The target was an N-acetyltransferase domain-containing protein.

Target sequence: MKLEEIQIRETSVNDFADIMEVEKTAFGYDKEAELVADLLKDPSAEPRLSLLARYNGKAVGHILFTKVEIEGAAIQPLIHILAPLAVIPDFQKQGIGGLLIRKGIQMLKEKGTKLVFVLGHKEYYPRHGFIQNAQGMGYPTPYPYPTPAEYAEYWMIQALTDEELAKGRIKCADALFKPEHWRE

Starting minibinder sequence: QADWTSIRAFVLFFRLDRELRRLERGPATPEAIERVRRLARRLRAYDADGSPEIRELLRRAEEVLARYSQ

The predicted pose of the binder on its target:
């Protein structure tokens, strides 16, 4: 597989089935795809950025960025959270995840996004410009799903501008707060 | 190195670690044991290519649960 043959494009409504297949296949579990479907329909997640990676016409990876707000900020800068990033198993560890991240960050920066958050693998995302421990930088994770102090390194932030921005608790899209996605 | 992420997966990871630490310190209740079992089952779905941290936490969960399986 050659990375230069991977095509990454922003998705449309016609890509929904391919997104669902990638999300189900990458995670081996329908619940992730169900959450993504809710996020793609959620007005509070807009503006969003959804990218699909294809190899020879086959959908092999997906990345989704959804709107985040800072609680209590008088002016809301354009801010996103990366969730999820999915690459189907046969194509993992070949650089597709990195391509999706880099393309997504580039497009978000062009659209005026100021900050990007990720809850993810603590040694992977810093390679793509993320700084560990966003909570210690004044950006706690949203309630009711806080990141415990011993796992602060997993909640990460990347600034896409030099602007000084308000600090505060992060509010994600409404779909991320639906109890049915988190029930045991 | 895993090139995936999910907020759901890491919420499950943190919850399982918390509940497992509680169970390891005892006393264990039937409810606590079942919560650990359910969380471990759900988190296992995200272990398709193996995150080292998730794999290790699931291994620890299996060890602890074995104490209560008779």

Nothing was measured in a laboratory: the structures were predicted, and each outcome was a computed judgment of the interface.

## Step 1: F13V/D49R

The sequence containing F13V/D49R was predicted to bind about as tightly as the parent sequence, the best design so far, and was not kept. Valine retained the contact of F13 with target Y151 but did not reach Y154. Binder loop position 49 only grazed target Q92 and K93 with either charge.

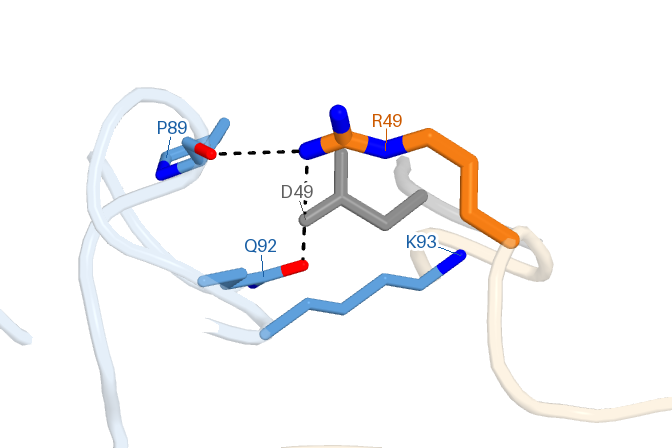
D49R, with the old side chain in gray, the new one in orange, and target P89, Q92 and K93 in blue. Each close-up shows one of several predicted models, with close polar atoms joined by dashes; only those that persist from model to model count as bonds in the text.

## Step 2: W4Y/R8Q/E53W

W4Y/R8Q/E53W was predicted to be highly detrimental to binding and was discarded. Y4 still lay against target F27 but lost the tryptophan's packing and backbone hydrogen bond with H121, which binder W53 now touched. The shorter, neutral Q8 kept target W182 and gained L35, but gave up Y29, K31 and a hydrogen bond to the H181 backbone. Either set of losses could have mattered.

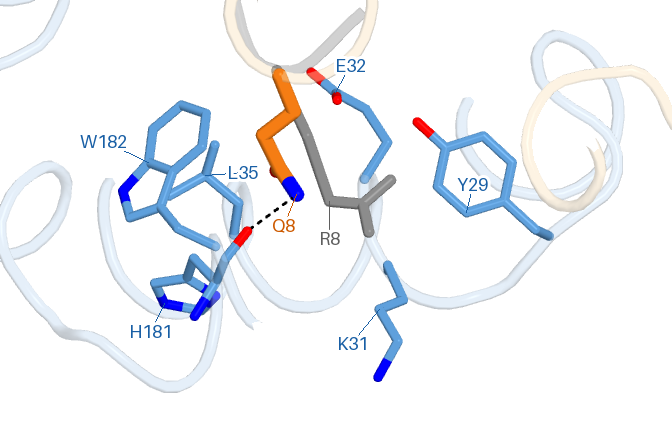
R8Q among target Y29, K31, L35, H181 and W182.

## Step 3: D3H/F10V

In the model, D3H/F10V left the binder far worse at binding, so the parent sequence stood. F10, in the first helix, had covered target L119, G120, H121 and Y154, whereas the small, branched valine reached only L119. In the binder's strand, position 3 shifted from target V87 to Y124. Binder A2 and W4 also lost target H121, suggesting that this whole patch had loosened.

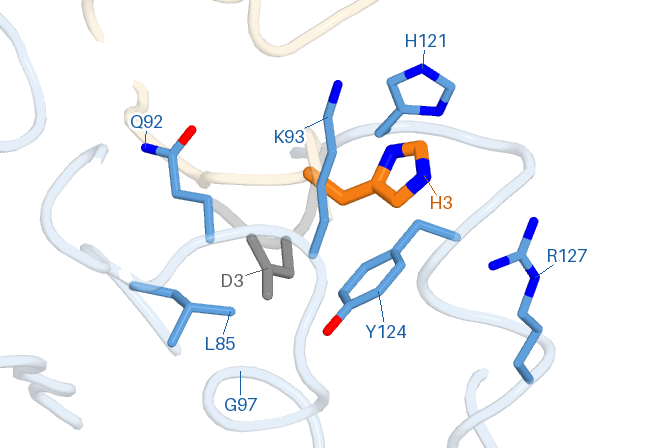
D3H near target L85, Q92, K93, H121 and Y124.

## Step 4: F10Q/D17V/E53T

With F10Q/D17V/E53T, predicted binding was much looser, and the mutations were dropped. Q10 touched target L119 and hydrogen-bonded to its backbone, but left G120, H121 and Y154; a polar amide was probably a poor substitute for a broad nonpolar surface. Farther along the helix, V17 met target P148 and Y151 but could not reproduce the aspartate's hydrogen bond to Y151. Binder position 53 remained peripheral.

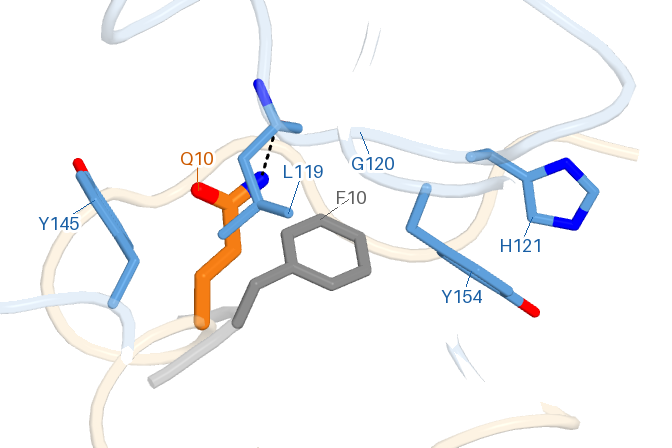
F10Q beside target L119, G120, H121 and Y154.

## Step 5: I7M/F13L/F14Y

Relative to the parent sequence, I7M/F13L/F14Y was computed to be detrimental to binding and was set aside. M7 stayed in the hydrophobic pocket formed by target I81, A83, L119 and L176, exchanging W182 for Y145. L13 and Y14 both kept target Y151 and lost Y154. Thinner aromatic packing was a plausible cause, although no mutation was tested alone.

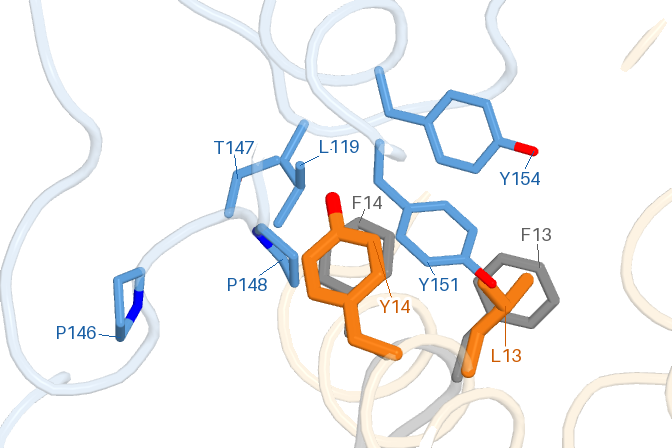
F14Y and F13L with target L119, T147, P148, Y151 and Y154.

## Step 6: D3K/F10K/R35K

D3K/F10K/R35K appeared to make the modelled binder far worse at binding and was rejected. The binder could not be placed reliably, so only the old contacts offered clues. K10 put a charge where phenylalanine had rested on a largely nonpolar surface, and K3 reversed the charge beside target V87. R35, in the second helix, had only brushed target E184.

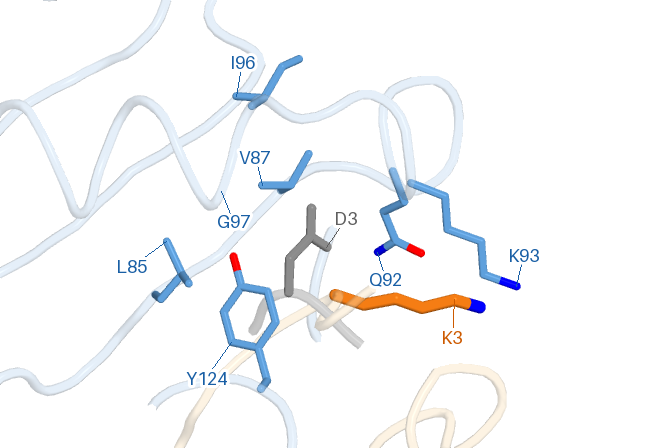
D3K with target V87, Q92, K93 and Y124.

## Step 7: A40L/D47N

The sequence containing A40L/D47N was predicted to bind more tightly and became the parent sequence. D47 had made no stable contact from its loop, but N47 packed against target F27 and formed a backbone-to-backbone hydrogen bond with it. Removing the charge may have let the loop approach. L40 made no lasting target contact, though an indirect contribution remained possible. Elsewhere, binder R18 gained a salt bridge to target E150 and packing with P148 and Y151, while binder W4 released target H121.

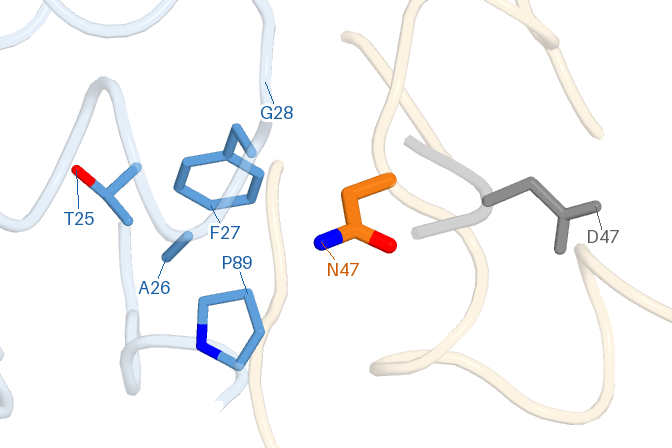
D47N beside target T25, A26, F27 and G28.

## Step 8: F10M/A45K/E53M

F10M/A45K/E53M was predicted to benefit binding, and all three mutations were carried forward. Unlike valine or glutamine, the flexible, nonpolar M10 preserved contact with target L119, G120 and Y154, losing only H121. K45, in the second helix, kept target Y29 and added a salt bridge to E184. M53, in the third, lay against target H121 and Y154 as the glutamate had in the parent sequence, without its hydrogen bond. Binder N47 also gained a hydrogen bond to the target A26 backbone. The credit could not be divided among the three.

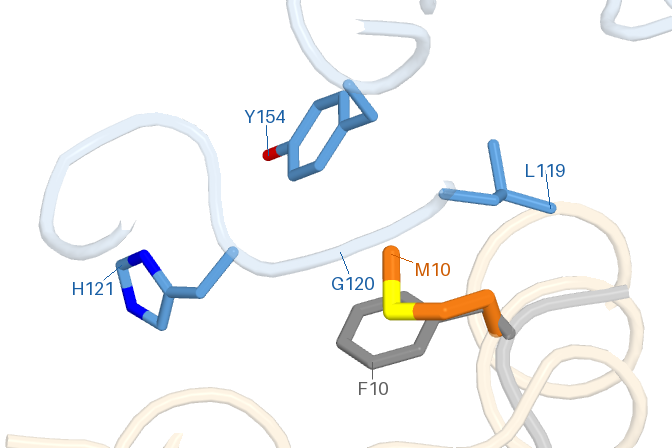
F10M against target L119, G120, H121 and Y154.

## Step 9: D3E/W4H/T5N

In the model, D3E/W4H/T5N left the binder worse at binding and was not retained. The mutated strand kept its backbone pairing with target V87 and L85, but its side chains changed partners. E3 hydrogen-bonded to the target backbone at G97 instead of K93, and H4 lost the bond to target A26. N5 traded a hydrogen bond with target Y125 for one with the L119 backbone.

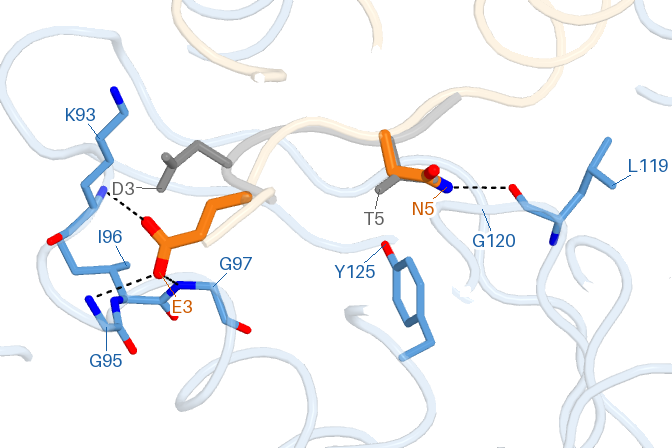
D3E and T5N near target K93, G97, L119 and Y125.

## Step 10: A2P/T5L/I7T

The A2P/T5L/I7T variant was expected to bind far more loosely and was discarded. No reliable bound arrangement emerged. Leucine lacked the hydroxyl through which T5 had bonded to target Y125, and T7 brought a polar group to a position that had faced target A83, L119 and W182. Either change, or a proline just before the binder's strand, might have been responsible.

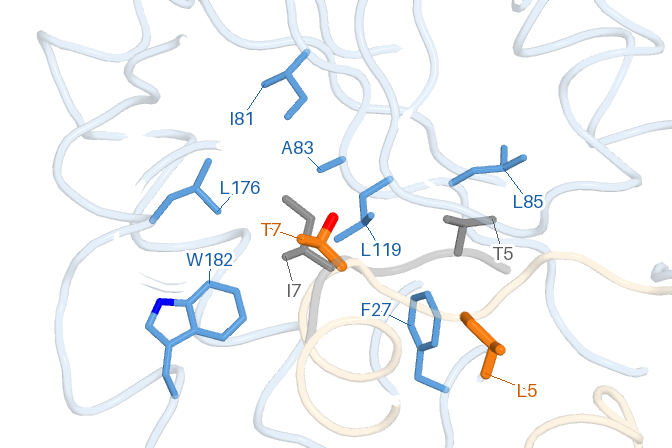
I7T and T5L with target A83, L85, L119 and W182.

## Step 11: W4H/A9M/R42E

W4H/A9M/R42E was computed to be roughly neutral for binding, and the parent sequence stayed. H4 remained on target F27 and hydrogen-bonded to Q92 in place of A26, while binder M9 added packing against the same phenylalanine. Charge reversal at binder position 42 removed a salt bridge to target E184, but the glutamate found a hydrogen bond with target Y29. Gains and losses may have cancelled.

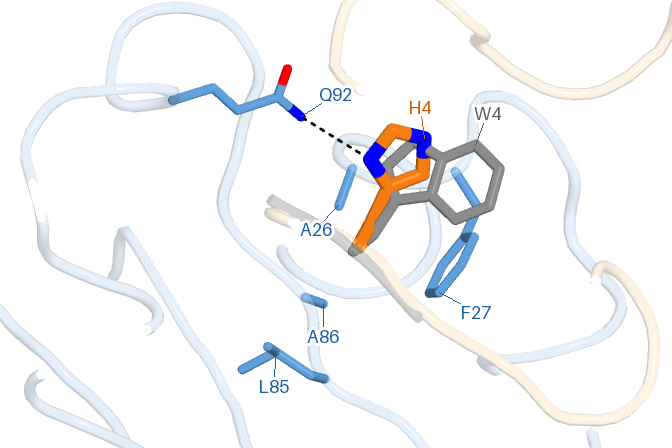
W4H beside target A26, F27 and Q92.

## Step 12: W4H/T5N

W4H/T5N appeared to worsen modelled binding and was dropped. As in step 9, H4 lost the hydrogen bond to target A26, and N5 bonded to the target L119 backbone instead of Y125. D3E was therefore not needed for a decline. Since W4H had been tolerated in step 11, T5N or the particular pairing was the likelier cause.

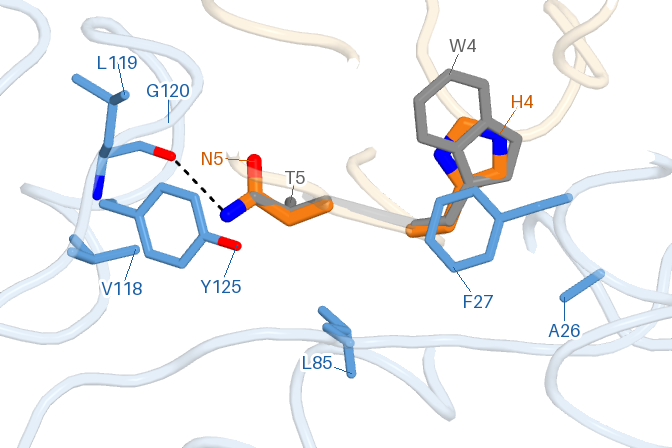
T5N and W4H with target A26, F27, L85, L119 and Y125.

## Step 13: D17F/R21K/K45R

The sequence containing D17F/R21K/K45R was predicted to bind much more loosely and was not kept. F17 touched target Y151 without the aspartate's hydrogen bond, and K21 lost an already marginal contact with that ring. R45 kept target Y29 but, despite its conserved charge, made no salt bridge to E184. Binder N47 also lost its bond to target A26, so several polar losses may have added up.

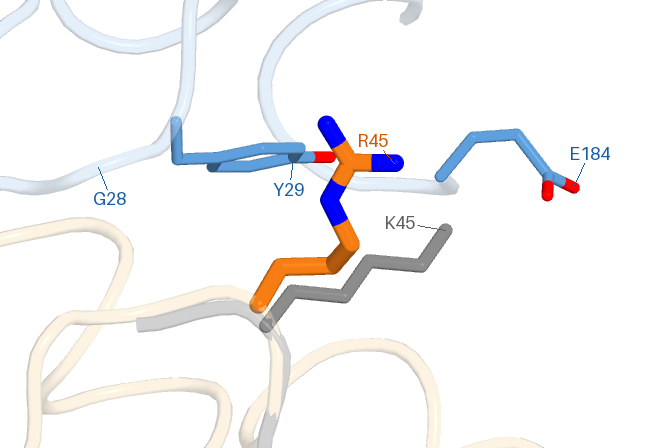
K45R near target G28, Y29 and E184.

## Step 14: W4H/I7P

W4H/I7P was predicted to be about neutral for binding, leaving the parent sequence in place. H4 again kept target F27 without bonding to A26. P7 retained target A83 and W182 but no longer reached L119. Proline is often accommodated at the start of a helix, and its nonpolar ring probably suited this pocket.

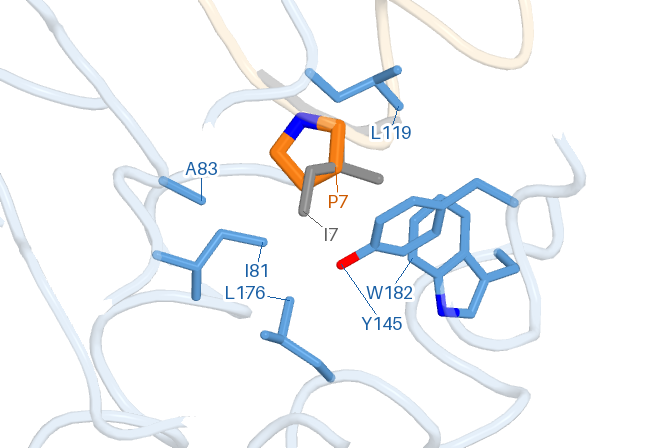
I7P among target I81, A83, L119 and W182.

## Step 15: Q1G/T5N/I7P

In the model, Q1G/T5N/I7P left the binder better at binding, and the mutations were kept. This time N5 hydrogen-bonded to both target Y125 and the L119 backbone, and added packing against H121. P7 made the same contacts as in step 14, and the binder's first residue still only skimmed target Y124. The value of N5 thus seemed to depend on its neighbors: retaining W4, or adding P7 or G1, may have let its amide satisfy both partners.

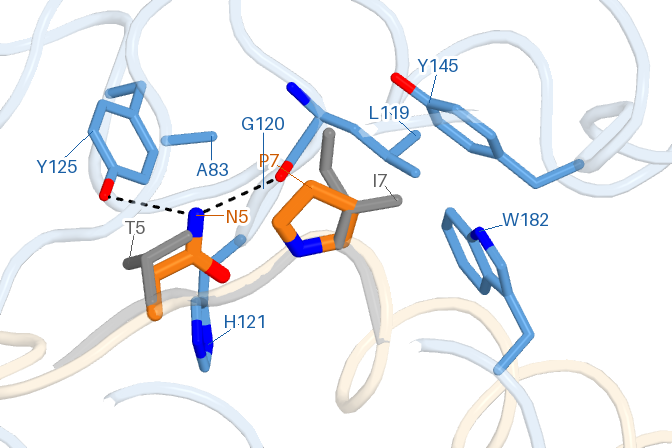
T5N and I7P with target A83, L119, H121, Y125 and W182.

## What the predictions favored

The best design carried Q1G/T5N/I7P/F10M/A40L/A45K/D47N/E53M, accumulated in steps 7, 8 and 15. Its predicted binding was far better than that of the starting design, and its interface was modelled with confidence.

Final sequence: GADWNSPRAMVLFFRLDRELRRLERGPATPEAIERVRRLLRRLRKYNADGSPMIRELLRRAEEVLARYSQ

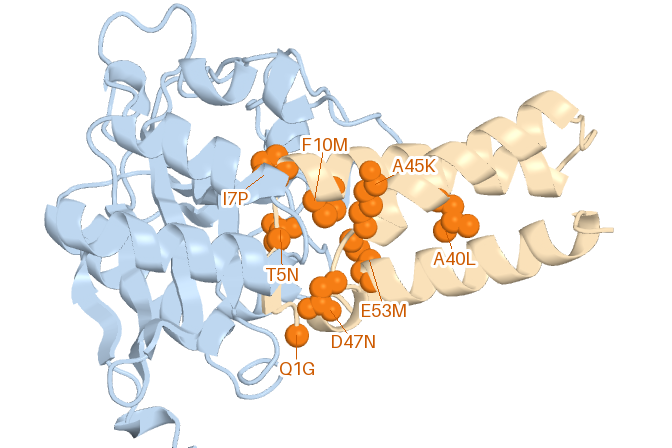
The final complex, with the target in pale blue, the binder in pale orange, and side chains that differ from the start as orange spheres.

The predictions favored a short binder strand paired with the backbone of target L85 and V87. It carried aspartate at position 3, an aromatic ring at 4 against target F27, and a small polar side chain at 5 that could hydrogen-bond to target Y125. The first helix supplied the nonpolar face: proline or isoleucine at 7 against target A83 and W182, methionine or phenylalanine at 10 across target L119, G120 and Y154, and phenylalanine at 14 against target P148, Y151 and Y154.

Polar contacts surrounded this core. Binder D17 bonded to target Y151, binder R18 and R42 paired with target E150 and E184 respectively, and the neutral binder N47 met the target backbone at A26 and F27. Lysine at 45 stayed on target Y29, although its salt bridge was absent from the final model.

The predictions disfavored variants with a small, polar or charged residue at 10, a replacement for D3, a hydrophobic residue at 17, glutamine in place of R8, or H4 together with N5. Every step combined mutations, so these preferences remained inferences about residues in their context.